The target was the CoA binding domain protein from Anaeramoeba flamelloides.

Target sequence: MMNIINKKFTYAVIGASNNIKKYGYKIVKDLVQSGFNVVPINPHEQQVQNLQAYQTIKQINKKIDVVVFVVPPKVTTKILPQLKEQNITKAWMQPGSESEEAIKYCEENEIKCMHDACIMIERLK

Starting minibinder sequence: MISKETLEEAIELYKKHSKRLKEYEEEYKQSKSEKEKEKNLRILLYAIPVYADHIINVLNGNYY

This is the structural model for those sequences.
Amino acid sequence: MMNIINKKFTYAVIGASNNIKKYGYKIVKDLVQSGFNVVPINPHEQQVQNLQAYQTIKQINKKIDVVVFVVPPKVTTKILPQLKEQNITKAWMQPGSESEEAIKYCEENEIKCMHDACIMIERLK
Amino acid sequence: MISKETLEEAIELYKKHSKRLKEYEEEYKQSKSEKEKEKNLRILLYAIPVYADHIINVLNGNYY
């Protein structure tokens, strides 16, 4: 846990949203307001909550330390290989974004994976 | 109308939340100082509405 939560890390949020009802909105807002470095990933938006958004993690021109998933499990599994390609070794799967397949992928590819815990709560520890 | 699949998803997430809330409660009970106790209580009390909101968003189709 401590190896994934660090204010010096940059967090790419898969499922980031401008829709205030969606959890991806709440995650980005919470992390930004708490002083974390956040890069939103959204395939359809140029900006999310006044931050430059990117369509994929491959398009980001700076080091990403952690990828946070707030998407359906099949989307998590589809995106995880991009972490390996980008040499990203830390993933946070919000409750409901994980699957046995996704967790196994992380284990087999040396990606430290947090799952079944909400980053908005765990960062308070 | 909420589909059977959505209800089952919400129940599974509720089970995960209940397990995690129990862990936060145990951390509070096992606190060794007043400072640690206050912090762990605040985490527990914060987690309750966050997880409730999570379930509401699943039921409303807004979680993802």

Every structure and every verdict on binding here is a computed prediction, not a measurement.

## Design 1: N57S and Y63D

Binder N57, on helix 2, only grazed the target, while loop residue Y63 lay against target Y23 and hydrogen-bonded to the backbone at Y23 and P95. The takeaway for N57S with Y63D: predicted binding deteriorated sharply, and the starting design remained the incumbent. S57 bonded to target K21's backbone, but D63 merely brushed target P72. Losing the tyrosine's contacts may have hurt, though neither mutation was tested alone.

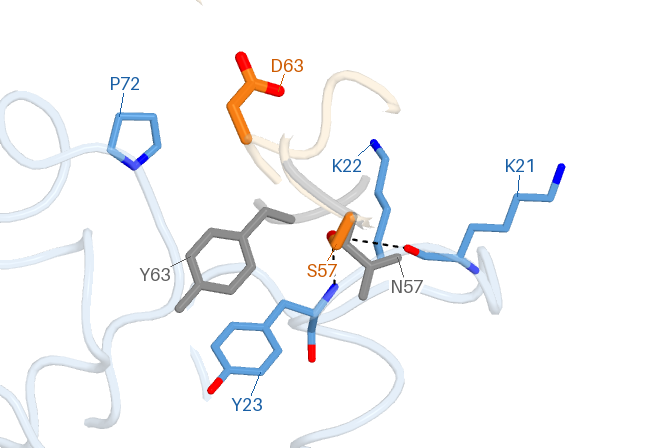
Y63D and N57S near target K21, K22, Y23 and P72, with the old binder laid onto the new pose (old side chains gray, new orange, target residues blue). Throughout, dashed lines are the polar contacts of just the one model drawn; the discussion ignores those that don't recur across predictions.

## Design 2: E27K

Binder E27, on helix 1, formed a salt bridge with target K125. With E27K included, the binder was predicted to underperform the incumbent. K27 found no lasting partner, and the likely cost was replacing an attractive pair with two positive charges.

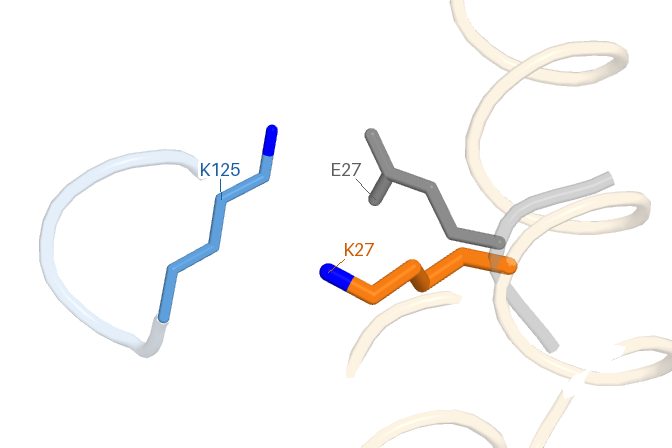
E27K beside target K125.

## Design 3: Y63R and Y64L

Binder Y63 leaned on target Y23, while the terminal Y64 covered target V70, V71, P72 and G96. Where Y63R and Y64L were made, predicted affinity slipped. R63 made no stable contact, and L64 kept V70 through P72 but lost the hydrogen bonds to target K22 and G96. Either mutation could have been responsible.

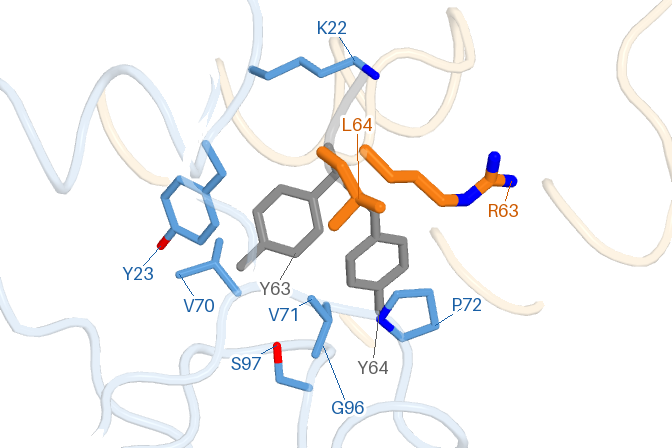
Y64L and Y63R among target K22, Y23, V70, V71, P72 and G96.

## Design 4: Y51L and Y64F

Binder Y51, on helix 2, rested on target I121, and Y64 hydrogen-bonded to target G96's backbone. The verdict on Y51L with Y64F: modelled binding improved, making this the incumbent. L51 still met I121, and F64 covered the same patch without the tyrosine's hydrogen bonds. These largely nonpolar surfaces apparently needed neither hydroxyl, though the gain could not be assigned to one mutation.

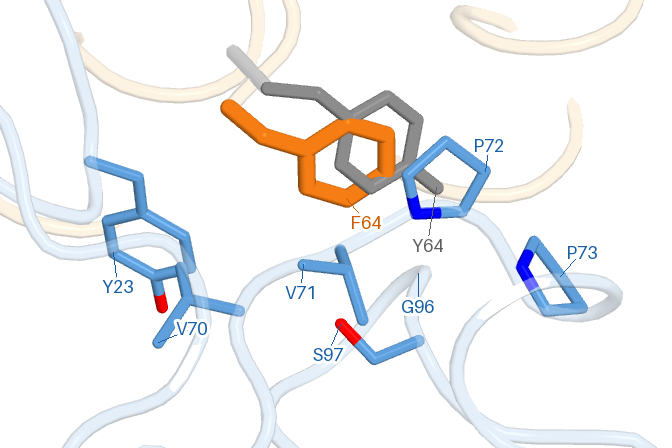
Y64F among target Y23, V70, V71, P72 and G96.

## Design 5: I43F

Binder I43, on helix 2, sat against target L124 and K125. Carrying I43F, the binder was expected to fall far behind the incumbent. F43 additionally reached target I121, but binder K39 lost its packing and hydrogen bond with K125. The bigger ring probably crowded the end of the target chain.

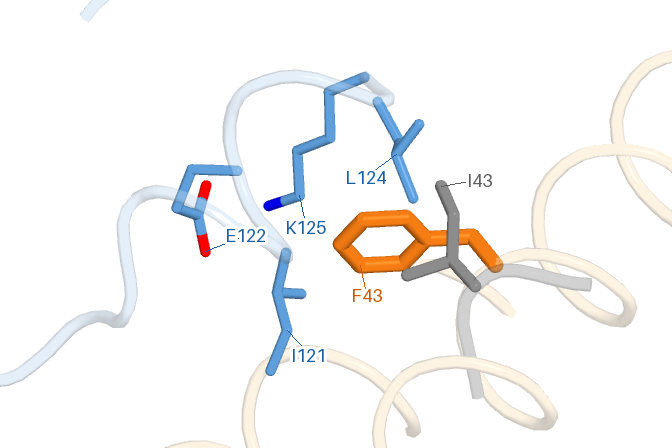
I43F beside target I121, E122, L124 and K125.

## Design 6: K16E

Binder K16, on helix 1, made salt bridges with target E98 and D116. Once K16E was made, computed affinity fell steeply, and the binder could no longer be placed reliably. A carboxylate facing these acids presumably turned attraction into repulsion.

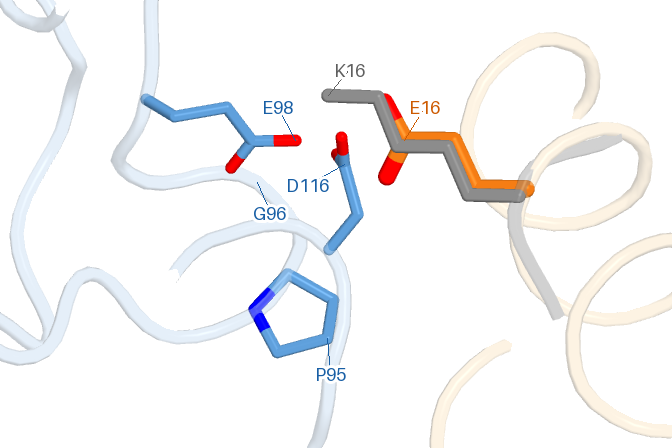
K16E laid onto the earlier design's pose, near target P95, G96, E98 and D116.

## Design 7: H17Y

Binder H17, on helix 1, touched target P95. The upshot of H17Y: predicted binding weakened. Y17 kept that contact and added a hydrogen bond to target Y23, so the contacts did not explain the decline.

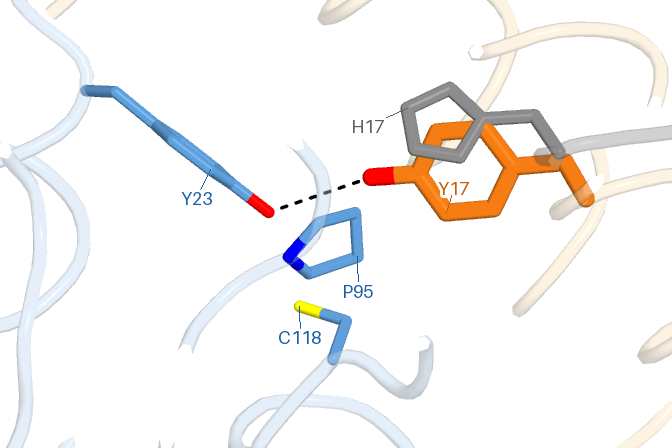
H17Y near target Y23, P95 and C118.

## Design 8: F64L

Binder F64 lay across target V70, V71, P72 and G96. With F64L in place, the binder was predicted to trail the incumbent. Leucine again failed to reach G96, suggesting that this patch rewarded a broad aromatic ring beyond simple hydrophobicity.

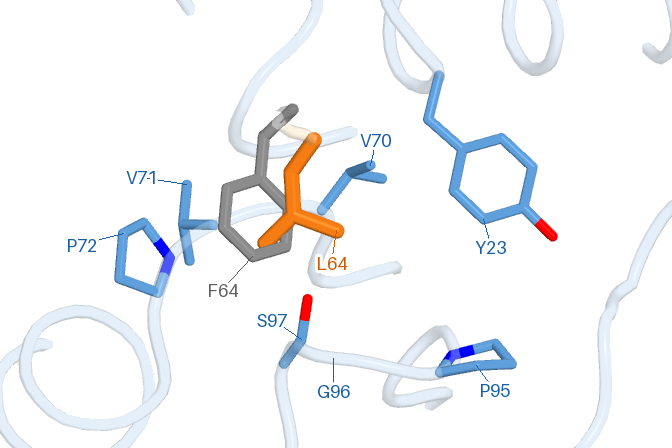
F64L among target V70, V71, P72, P95 and G96.

## Design 9: E9F and Y63A

Neither binder E9, on helix 1, nor by now Y63 held a persistent target contact. Where E9F and Y63A were made, modelled affinity climbed, and both were carried forward. F9 settled on target G96, A63 skimmed target Y23, and binder F64 gained a backbone hydrogen bond with Y23. Glycine leaves its backbone exposed for a ring to cover, but the smaller A63 could equally have helped the loop settle.

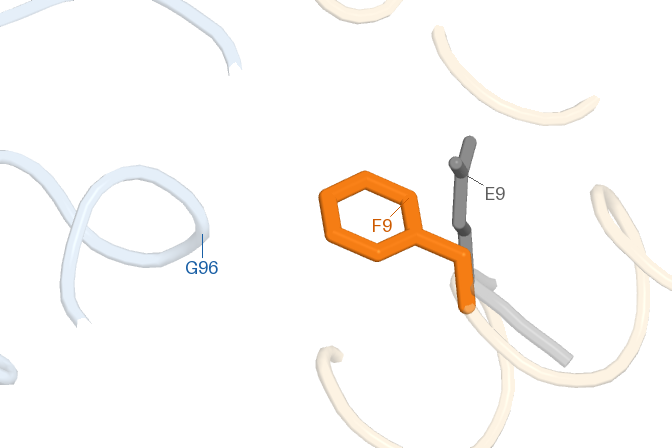
E9F beside target G96.

## Design 10: L13Y and A47L

Binder L13, on helix 1, contacted target P95, and A47, on helix 2, met target I121. The takeaway for L13Y with A47L: predicted binding deteriorated badly. No trustworthy pose emerged. Both mutations added bulk, so either may have overfilled a snug site.

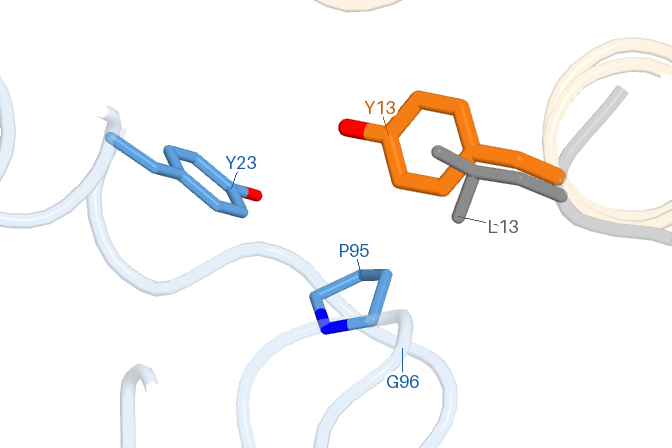
L13Y near target Y23, P95 and G96.

## Design 11: I43V and F64Y

Binder I43 touched target L124 and K125, while F64 covered the patch around target V71. With I43V and F64Y included, the binder was expected to track the incumbent closely, and neither was kept. V43 retained its partners, and Y64 hydrogen-bonded to the target backbone at Y23, G24 and G96. Both conservative changes may have been neutral, or their effects may have cancelled.

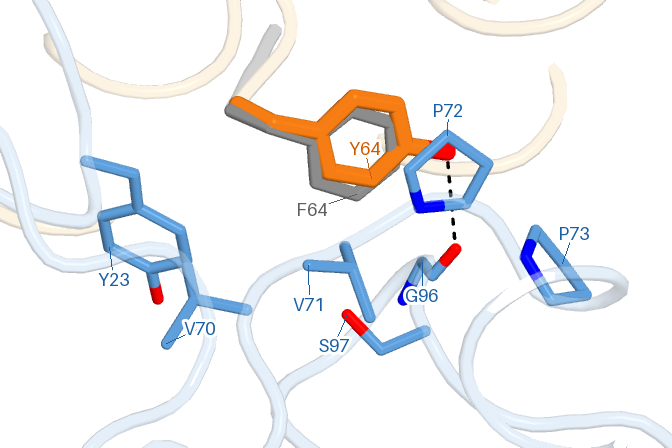
F64Y among target Y23, V70, V71, P72 and G96.

## Design 12: H54Y

Binder H54, on helix 2, rested against target Y23. Where H54Y was made, computed affinity dropped. Y54 also reached target P95 and C118 and hydrogen-bonded to Q94, but binder H17 lost P95, and F64 lost its backbone bond with Y23. The larger ring seemed to gain contacts at its neighbours' expense.

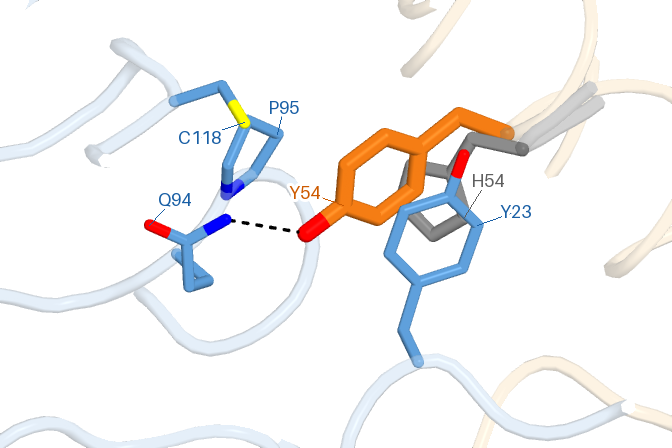
H54Y among target Y23, Q94, P95 and C118.

## Design 13: F9M and H54A

Binder F9 covered target G96, and H54 abutted target Y23. The verdict on F9M with H54A: modelled binding worsened. A54 still touched Y23, but M9 let go of G96, and binder F64's backbone bond to Y23 disappeared again. Removing either ring might have accounted for the loss.

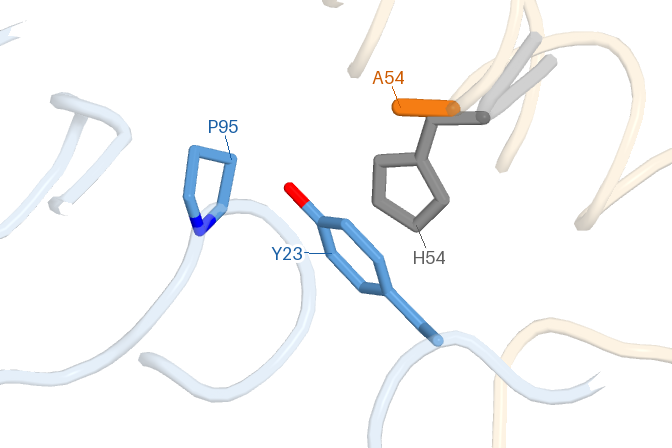
H54A beside target Y23 and P95.

## Design 14: H54L

Binder H54, against target Y23, was changed alone to leucine. Carrying H54L, the binder was predicted to underperform the incumbent. L54 contacted target Y23 and P95, while binder F64's backbone bond shifted from Y23 to target K22. With larger, smaller and aliphatic replacements all in weaker-predicted designs, histidine's compact polar ring probably suited this site.

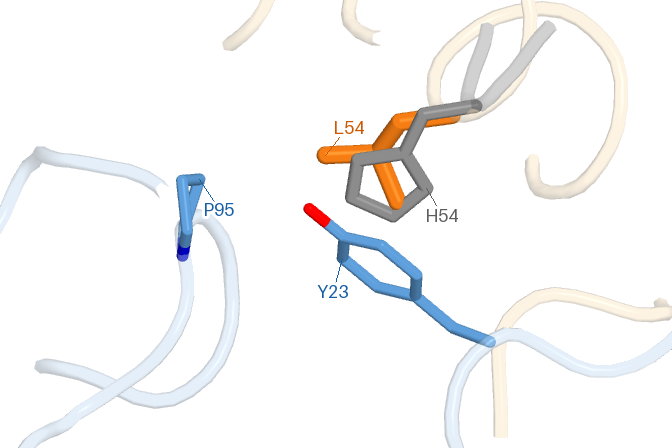
H54L beside target Y23 and P95.

## Design 15: K16R and Y24F

On helix 1, binder K16 bridged target E98 and D116, and Y24 hydrogen-bonded to target E122. Once K16R and Y24F were made, predicted affinity slipped. R16 paired only with E98, and F24 kept target I121 and K125 but lost E122. Each conservative swap removed a polar interaction, and either could have mattered.

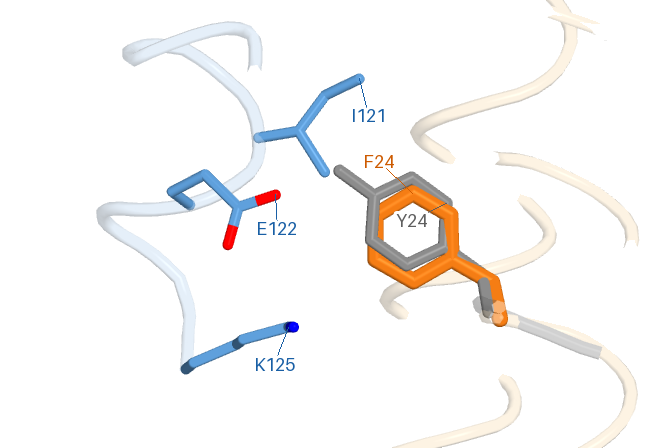
Y24F beside target I121, E122 and K125.

## Design 16: L13Q

Binder L13 made a nonpolar contact with target P95. The upshot of L13Q: computed binding improved, and this became the incumbent. Q13 hydrogen-bonded to target G96's backbone, while binder H54 regained its packing and hydrogen bond with P95. A slender, flexible amide could plausibly satisfy exposed backbone without a tyrosine's bulk.

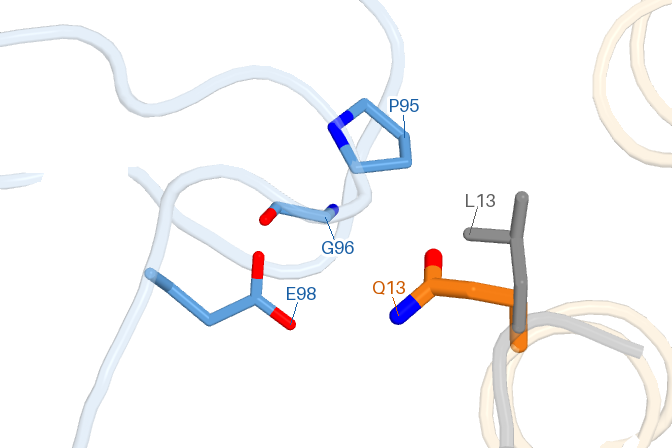
L13Q near target P95, G96 and E98.

## Design 17: H17P and F64S

Binder H17 touched target P95, and F64 spanned target V70 through P72 and G96. With H17P and F64S included, the binder was predicted to lag far behind the incumbent. P17 lost contact, S64 only grazed V70, and binder F9 came off G96. Proline may have distorted helix 1, and serine probably left the nonpolar patch uncovered, but the effects were not separated.

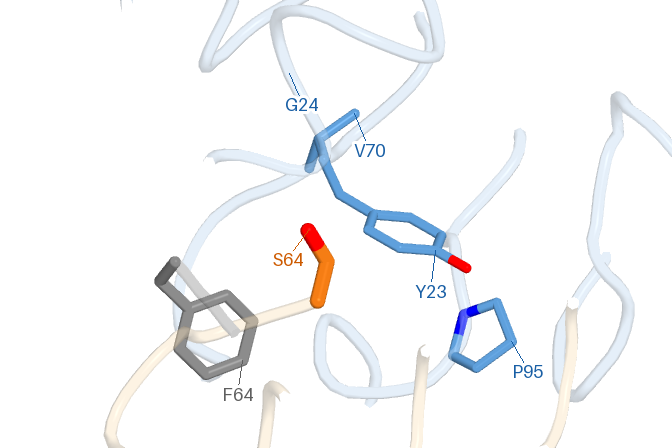
F64S near target Y23, G24, V70 and P95, with the old binder laid onto the new pose.

## The best design

The best was design 16, carrying E9F, L13Q, Y51L, Y63A and Y64F. It was predicted to bind far better than the start, with a confidently modelled interface.

Final sequence: MISKETLEFAIEQYKKHSKRLKEYEEEYKQSKSEKEKEKNLRILLYAIPVLADHIINVLNGNAF

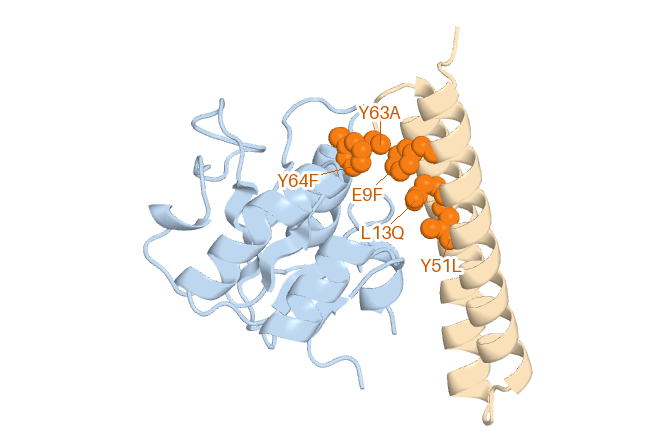
The final complex, with the target pale blue, the binder pale orange and side chains that differ from the start as orange spheres.

## What this target wants

The predictions favored complementary charges on helix 1: lysine at binder position 16 for target E98 and D116, and glutamate at 27 for target K125. Around target P95 and G96, they favored glutamine at binder position 13 and histidines at 17 and 54. Target V70 through P72 was best served by an aromatic ring at binder position 64, either phenylalanine or tyrosine. Binder F9, Y24, L51 and A63 were also favored, though only on evidence from paired mutations.

Against target I121 and L124, the models preferred modest nonpolar side chains, such as isoleucine or valine at binder position 43 and probably alanine at 47. They argued against reversing the salt-bridging charges, shrinking the terminal ring, and putting larger rings at 17, 43 or 54, even when those rings added contacts.